The target is a LuxR family transcriptional regulator from Nocardiaceae: MTTTTRRRPDQDGSATVRTDGHTDSTTYQRPSLTVREIEVLISWFRCDSKPAVAASMFLSLGTVNTHLTRIRQKYAAVGRPAPTKASLVARALQDGLIDIDEL

The starting binder is a nanobody: QVQLQESGGGLVQAGGSLRLSCTASGRTFSTKKMGWFRQAPGKDREFVAAIIWDVGSTDNAGSVKGRFTISRDNAKNTVYLQMNSLKPEDTAVYYCAANNDIPGNSVDQYTYWGQGTQVTVSS

Predicted complex (target, then binder):
Amino acid sequence: MTTTTRRRPDQDGSATVRTDGHTDSTTYQRPSLTVREIEVLISWFRCDSKPAVAASMFLSLGTVNTHLTRIRQKYAAVGRPAPTKASLVARALQDGLIDIDEL
Amino acid sequence: QVQLQESGGGLVQAGGSLRLSCTASGRTFSTKKMGWFRQAPGKDREFVAAIIWDVGSTDNAGSVKGRFTISRDNAKNTVYLQMNSLKPEDTAVYYCAANNDIPGNSVDQYTYWGQGTQVTVSS
């Protein structure tokens, strides 16, 4: 039942330790992704390969790659680059597009 | 559960505008995406537009692109469909729907539905 969260409080020597999101540092500038881009992104997280995304969404592989490139460009434009699949997952989590329990 | 109530339907002349509203109540689940669908007489229910709550991203069916705009007011738990440049072909019952997941705009993927509101566009 219990789930491990990465939010485990830090016992680290930070001068200002705060819980529960009272700091301003948790506000992220969000890219302007279309619904279609977000659908491709989430399907990418759920599939083993880009050809599998293409097949499930009735898209060409080139179209899948074009969407992913645009997504990365949009994240970079707001100062939050995501050059790898792992960093895209992190951005999606930060933005509330997916929940950690869905992974 | 989530209950959805549409309003704003009616009769309008071609070229006119109309704004539909859909208010959500009883929210016991995380709803990720809201959508509008429509059903003309003798036809299947079809996707019109969708909006993702947390980020506000929108998508429209090609047949209404540039004419219809979906938007939201999170404080009122309400989504809107602004319909401009209406055509007789837009005549249908319009349904509000809620989806617990983001991918997919088929009817089977939406969990909660309103009862619909009639939009009639006369020439």
């Amino acid at each position: 039942m219990t789930t491990t969260t990465r939010r485990r409080p830090d016992q680290d020597g930070s001068a200002t330790v705060r819980t529960d999101g009272h700091t301003d540092s948790t506000t992220y500038q969000r890219p302007s992704l279309t619904v279609r881009e977000i659908e491709v992104l989430i399907s990418w997280f759920r599939c083993d390969s880009k050809p599998a995304v293409a097949a499930s969404m009735f898209l060409s592989l080139g179209t899948v790659n074009t969407h992913l490139t645009r997504i990365r460009q949009k994240y970079a434009a707001v100062g939050r680059p995501a050059p790898t699949k792992a960093s895209l997952v992190a951005r999606a989590l930060q933005d509330g597009l997916i929940d950690i329990d869905e992974l | 559960q989530v209950q959805l109530q549409e309003s704003g339907g009616g009769l309008v002349q071609a070229g006119g505008s109309l704004r539909l509203s859909c208010t959500a109540s009883g929210r016991t689940f995380s709803t990720k995406k809201m959508g509008w669908f429509r059903q003309a007489p003798g036809k299947d229910r079809e996707f019109v537009a969708a909006i993702i709550w947390d980020v506000g991203s929108t998508d429209n069916a090609g047949s209404v692109k540039g004419r219809f705009t979906i938007s939201r007011d999170n404080a009122k738990n309400t989504v809107y469909l602004q319909m401009n440049s209406l055509k007789p072909e837009d005549t249908a019952v319009y349904y509000c729907a809620a989806n617990n997941d983001i991918p997919g705009n088929s009817v089977d993927q939406y969990t909660y539905w309103g009862q619909g509101t009639q939009v009639t566009v006369s020439s």

The site pairs a hydrophobic helical patch, target V35, I38 and I42, with charged neighbours R30, E39, R46, D99 and E102. All three of the nanobody's CDR loops reach it. Residues are numbered sequentially along each chain, not by an antibody scheme. Every structure and binding effect here is computed rather than measured.

## Mutant 1: D59I

D59I comes out far behind the starting design in the prediction. In CDR2, D59 rests against target V35. Isoleucine might seem a natural partner for valine, yet the mutant cannot be placed reliably on the target. The original contact does not explain why.

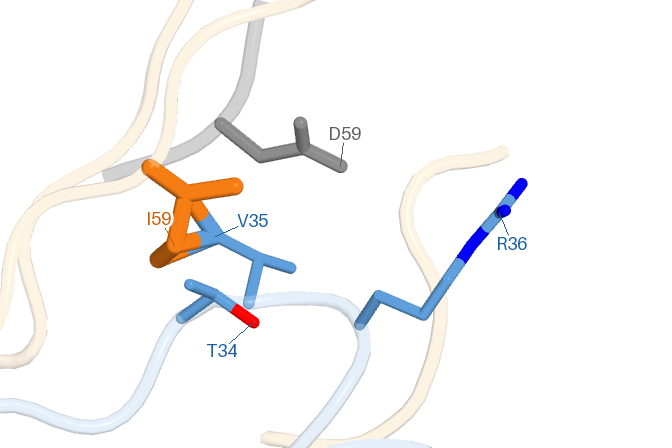
D59I beside target T34, V35 and R36, with the old side chain gray, the new one orange and the target's residues blue. Throughout, dashed lines are the polar contacts of just the one model drawn; some don't hold up in repeat predictions, and the text doesn't count them.

## Mutant 2: T58S+D59R

T58S+D59R also lands far behind. Binder T58 only grazes target V35, while D59 sits against it, and the mutant has no dependable binding mode. Both replacements of D59 have fared badly, suggesting that aspartate matters here, though T58S may contribute.

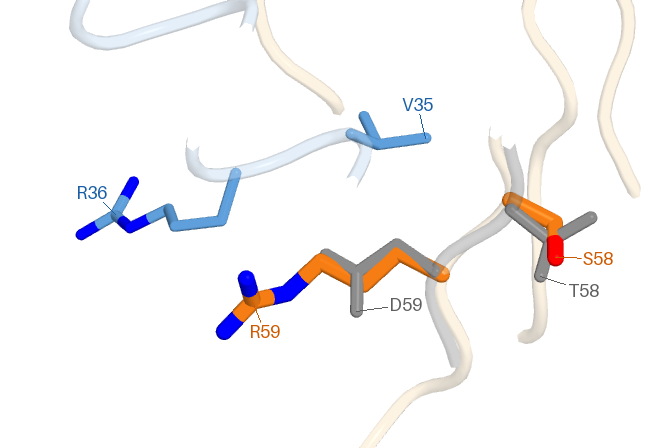
T58S+D59R overlaid on the earlier pose, near target V35 and R36.

## Mutant 3: K32N

The prediction puts K32N far behind. This CDR1 lysine forms salt bridges with target D99 and E102. Asparagine is shorter and neutral, and losing that attraction probably explains why no convincing complex emerges.

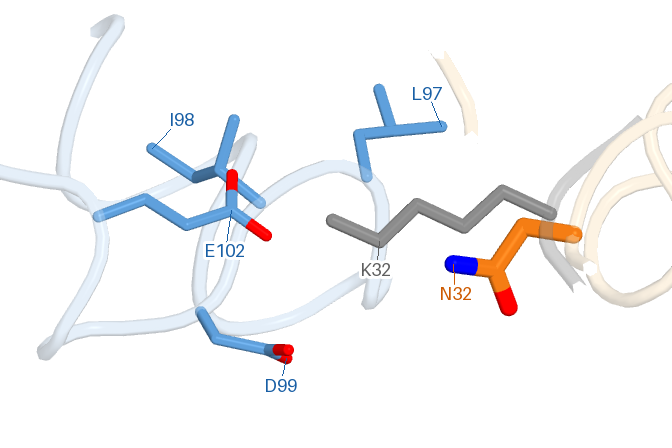
K32N overlaid on the earlier pose, near target D99 and E102.

## Mutant 4: D54R

D54R comes out ahead in the prediction and becomes the working design. In CDR2, a backbone hydrogen bond from D54 to target R30 gives way to arginine lying against target G96. A positive side chain plausibly suits this stretch, which includes acidic D95 and D99.

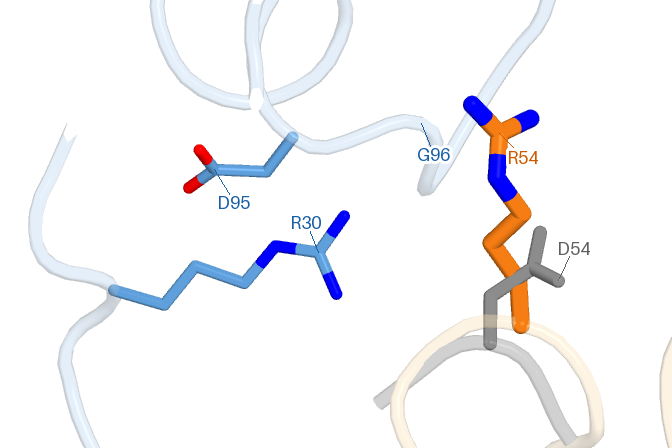
D54R with target R30, D95 and G96.

## Mutant 5: G104K

G104K falls behind the working design. The backbone of this CDR3 glycine hydrogen-bonds to target E39. Lysine instead bonds to the backbone of target S56 and leans on M57. Binder K32 regains its bridge to target D99, but binder D101 ends up near target E102, and those like charges may offset the added contacts.

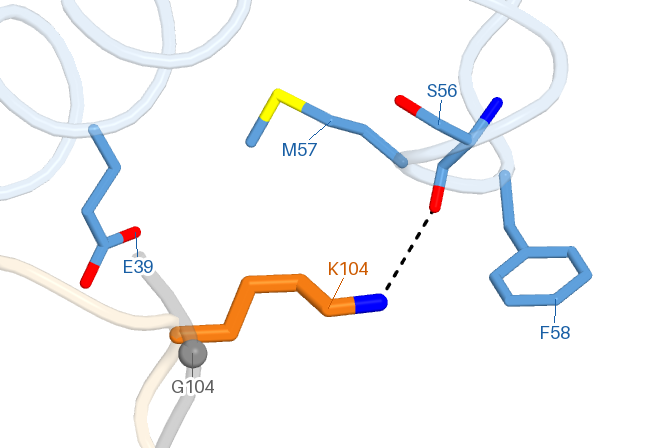
G104K with target E39, S56, M57 and F58.

## Mutant 6: K32V+V55E

With K32V+V55E, the design drops far behind in the prediction. K32 had paired with target E102, and CDR2's V55 had nestled against target L97. Removing a positive charge and adding a negative one near an acidic surface could explain why the placement becomes uncertain.

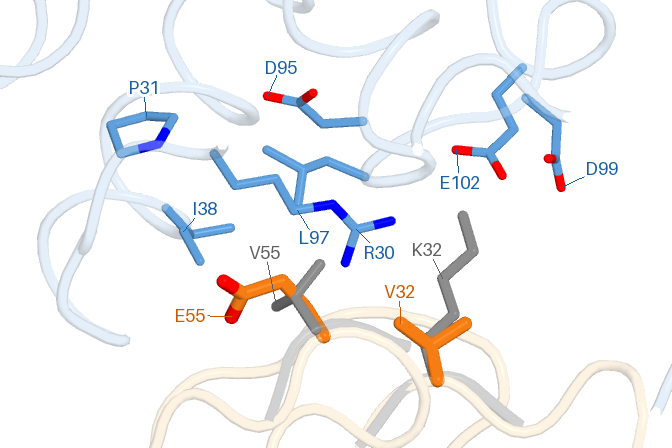
K32V+V55E overlaid on the earlier pose, near target D95, L97, D99 and E102.

## Mutant 7: K33Y+P103A

K33Y+P103A comes out far behind too. Tyrosine cannot replace the salt bridge from CDR1's K33 to target E39, and alanine offers less surface than CDR3's P103, which lies against E39 and I42. No reliable pose results, and either mutation could be responsible.

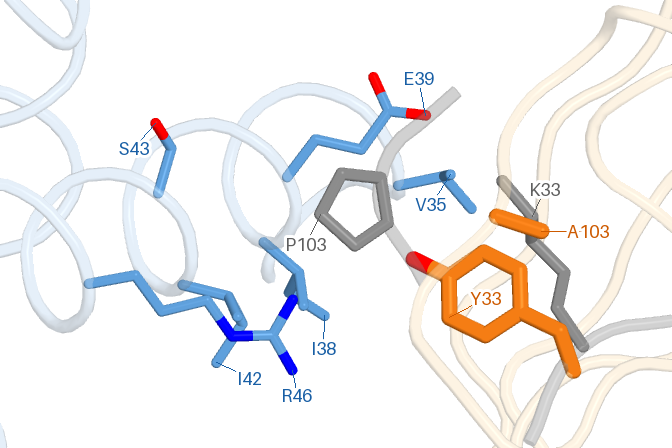
K33Y+P103A with target residues including E39, I42 and R46.

## Mutant 8: S57V

S57V comes out about level and is not kept. This CDR2 position trades a hydrogen bond to the backbone of target L33 for packing against T34, V35 and I38. Binder R54 gains a hydrogen bond to the target G96 backbone, while binder I102 loses target I38. The gains and losses seem to cancel.

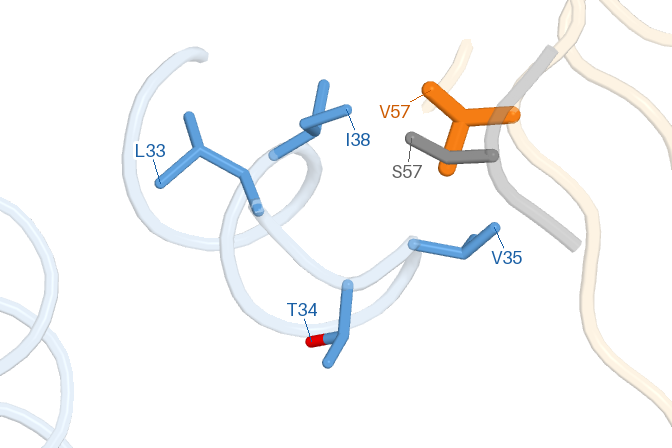
S57V with target L33, T34, V35 and I38.

## Mutant 9: I102V+G104M

The CDR3 pair I102V+G104M finishes behind in the prediction. The pose shifts, and position 102 leaves target I38 and I42 for E39. Position 104 exchanges its hydrogen bond to E39 for contact with target M57 and F58. As with G104K, a long side chain finds new partners, apparently without repaying what is lost.

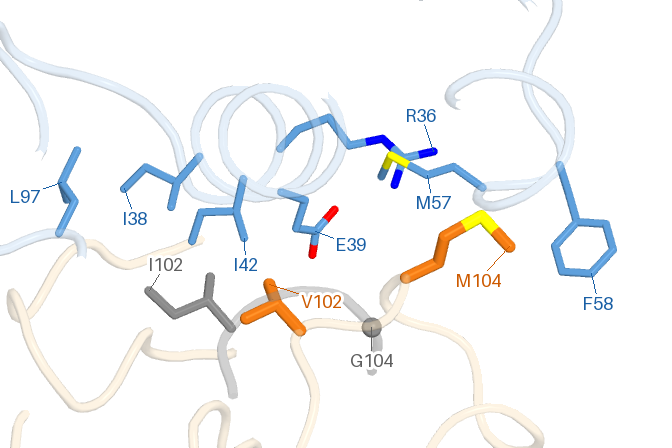
I102V+G104M with target I38, E39, I42, M57 and F58.

## Mutant 10: T31I+N100D

T31I+N100D leaves the prediction essentially unchanged and is set aside. Neither position, in CDR1 and CDR3 respectively, touches the target consistently before or after, which fits the neutral result.

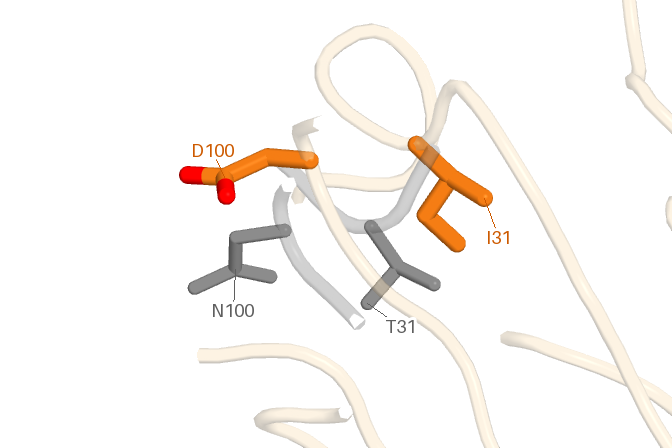
T31I+N100D, with no target residue close enough to draw.

## Mutant 11: K32Y+D101F

K32Y+D101F comes out behind. Two salt bridges disappear, from K32 to target E102 and from CDR3's D101 to target R46. In a shifted pose, Y32 finds no lasting partner, while F101 covers target I38, E39 and I42. Binder I102 loses I38 and I42, so the ring appears largely to take over existing packing.

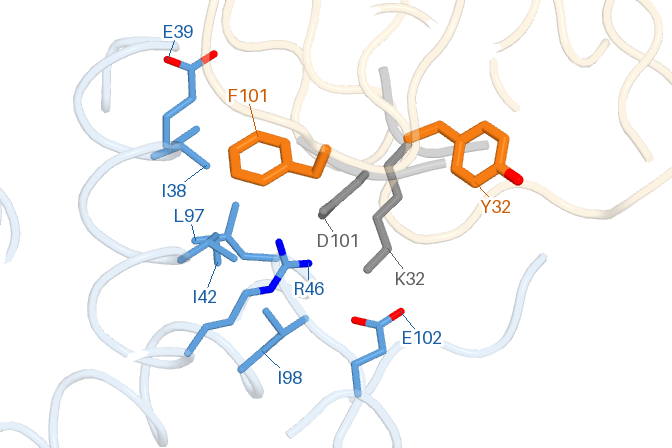
K32Y+D101F with target I38, E39, I42, R46 and E102.

## Mutant 12: S57V+T58W

S57V+T58W moves ahead in the prediction, and both mutations join D54R in the working design. V57 again swaps the bond to target L33 for packing against T34, V35 and I38. Since S57V alone was level, tryptophan seems to make the difference, by itself or together with valine. Like threonine, it only brushes target V35, so it may act through the accompanying shift in pose.

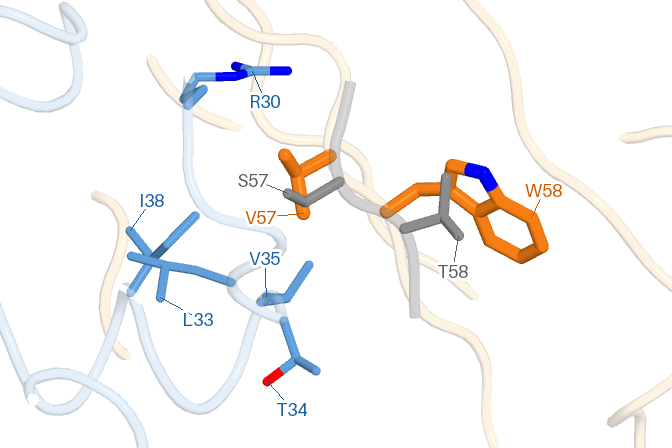
S57V+T58W with target R30, L33, T34, V35 and I38.

## Mutant 13: N99K+N105G

N99K+N105G comes out ahead, and both CDR3 mutations are carried forward. Before and after, binder position 99 has no stable target contact and 105 only skims target E39. Binder P103 even loses its contact with E39. The contacts do not explain the gain, though net charge or loop flexibility might.

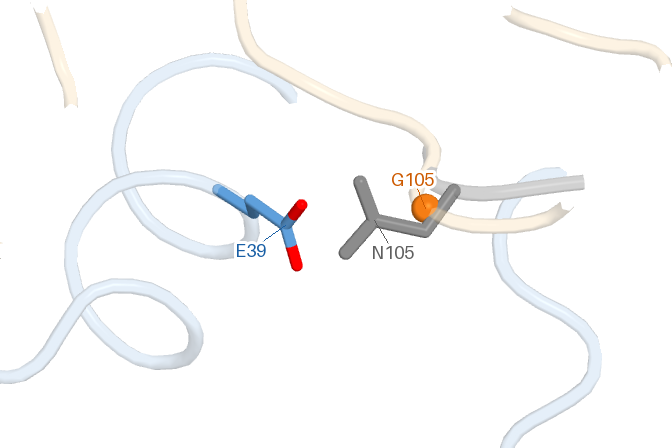
N105G beside target E39.

## Mutant 14: I52Q+W58Q

The prediction leaves I52Q+W58Q far behind. In CDR2, I52 fits against target V35 and I38, while W58 makes only glancing contact with V35. With two glutamines, the binder has no trustworthy pose. A polar amide probably suits the hydrophobic patch poorly, but neither mutation is tested alone.

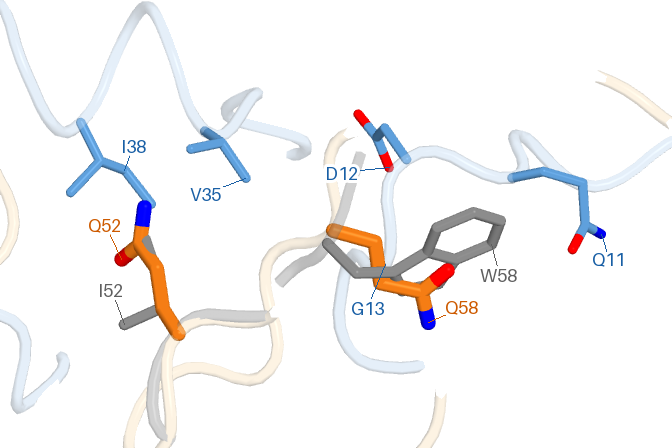
I52Q+W58Q overlaid on the earlier pose, near target residues including V35 and I38.

## Mutant 15: R54Y+P103N

R54Y+P103N ends up far behind. In the working design, R54 now bridges to target D99 as well as touching G96, and P103 rests on target I42. The mutant removes the charge from one and makes the other polar. Either could account for the lack of a clear binding mode.

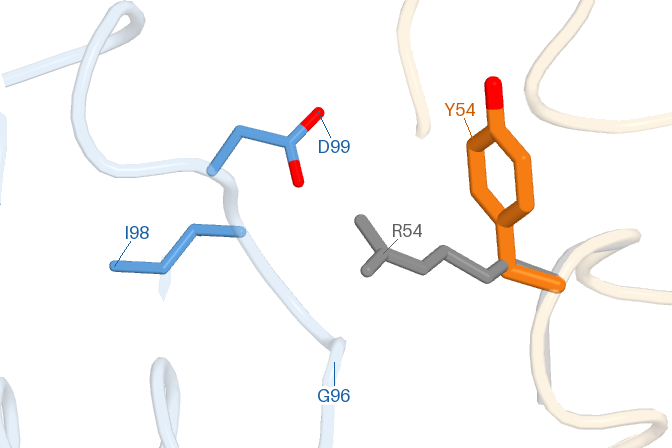
R54Y overlaid on the earlier pose, near target G96, I98 and D99.

## Mutant 16: R54Q+G104P

R54Q+G104P trails far behind in the prediction. Q54 loses the bridge to target D99 and scarcely reaches G96, while P104 gives up glycine's now faint contact with target E39. The pose shifts, bringing binder S106 and V107 onto target F58 and R36 but taking binder P103 off target I42. Lost charge and a stiffer loop may both contribute.

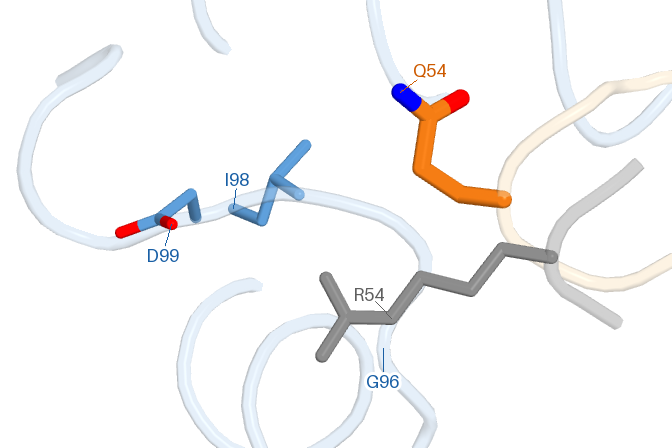
R54Q with target G96, I98 and D99.

## What this target wants

The best design is mutant 13, carrying D54R+S57V+T58W+N99K+N105G. It comes out far ahead of the start in the prediction, with a confidently modelled interface.

Its sequence is: QVQLQESGGGLVQAGGSLRLSCTASGRTFSTKKMGWFRQAPGKDREFVAAIIWRVGVWDNAGSVKGRFTISRDNAKNTVYLQMNSLKPEDTAVYYCAAKNDIPGGSVDQYTYWGQGTQVTVSS

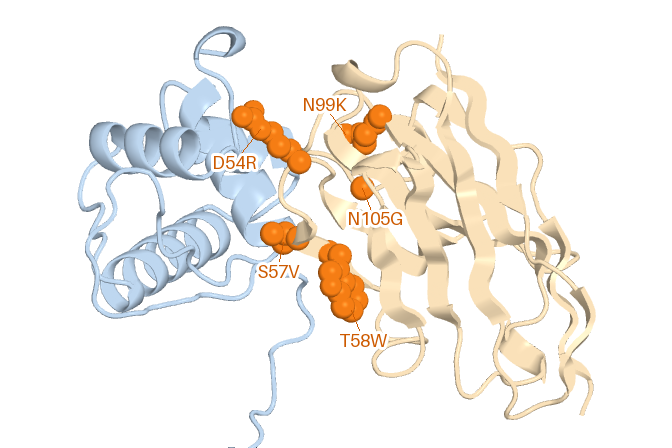
The final complex, with the target pale blue, the binder pale orange and side chains that differ from the start as orange spheres.

The predictions favor a hydrophobic centre built from modest side chains. Binder I52 and V57 cover target V35 and I38, binder I102 and P103 cover target I42, and binder V55 meets target L97. Around these they favor complementary charges: binder K32, K33 and R54 face target E102, E39 and D99, respectively, and binder D101 faces target R46.

They also favor keeping the binder's aspartate at 59 and glycine at 104. W58 alongside V57, and K99 together with G105, help for reasons the contacts leave open. Many mutations come in pairs, so the clearest single-position evidence for these preferences is at 32, 54, 59 and 104. Overall, the predictions argue against removing salt bridges, putting polar groups on the hydrophobic patch, or adding bulk in CDR3 that makes new contacts at the expense of existing ones.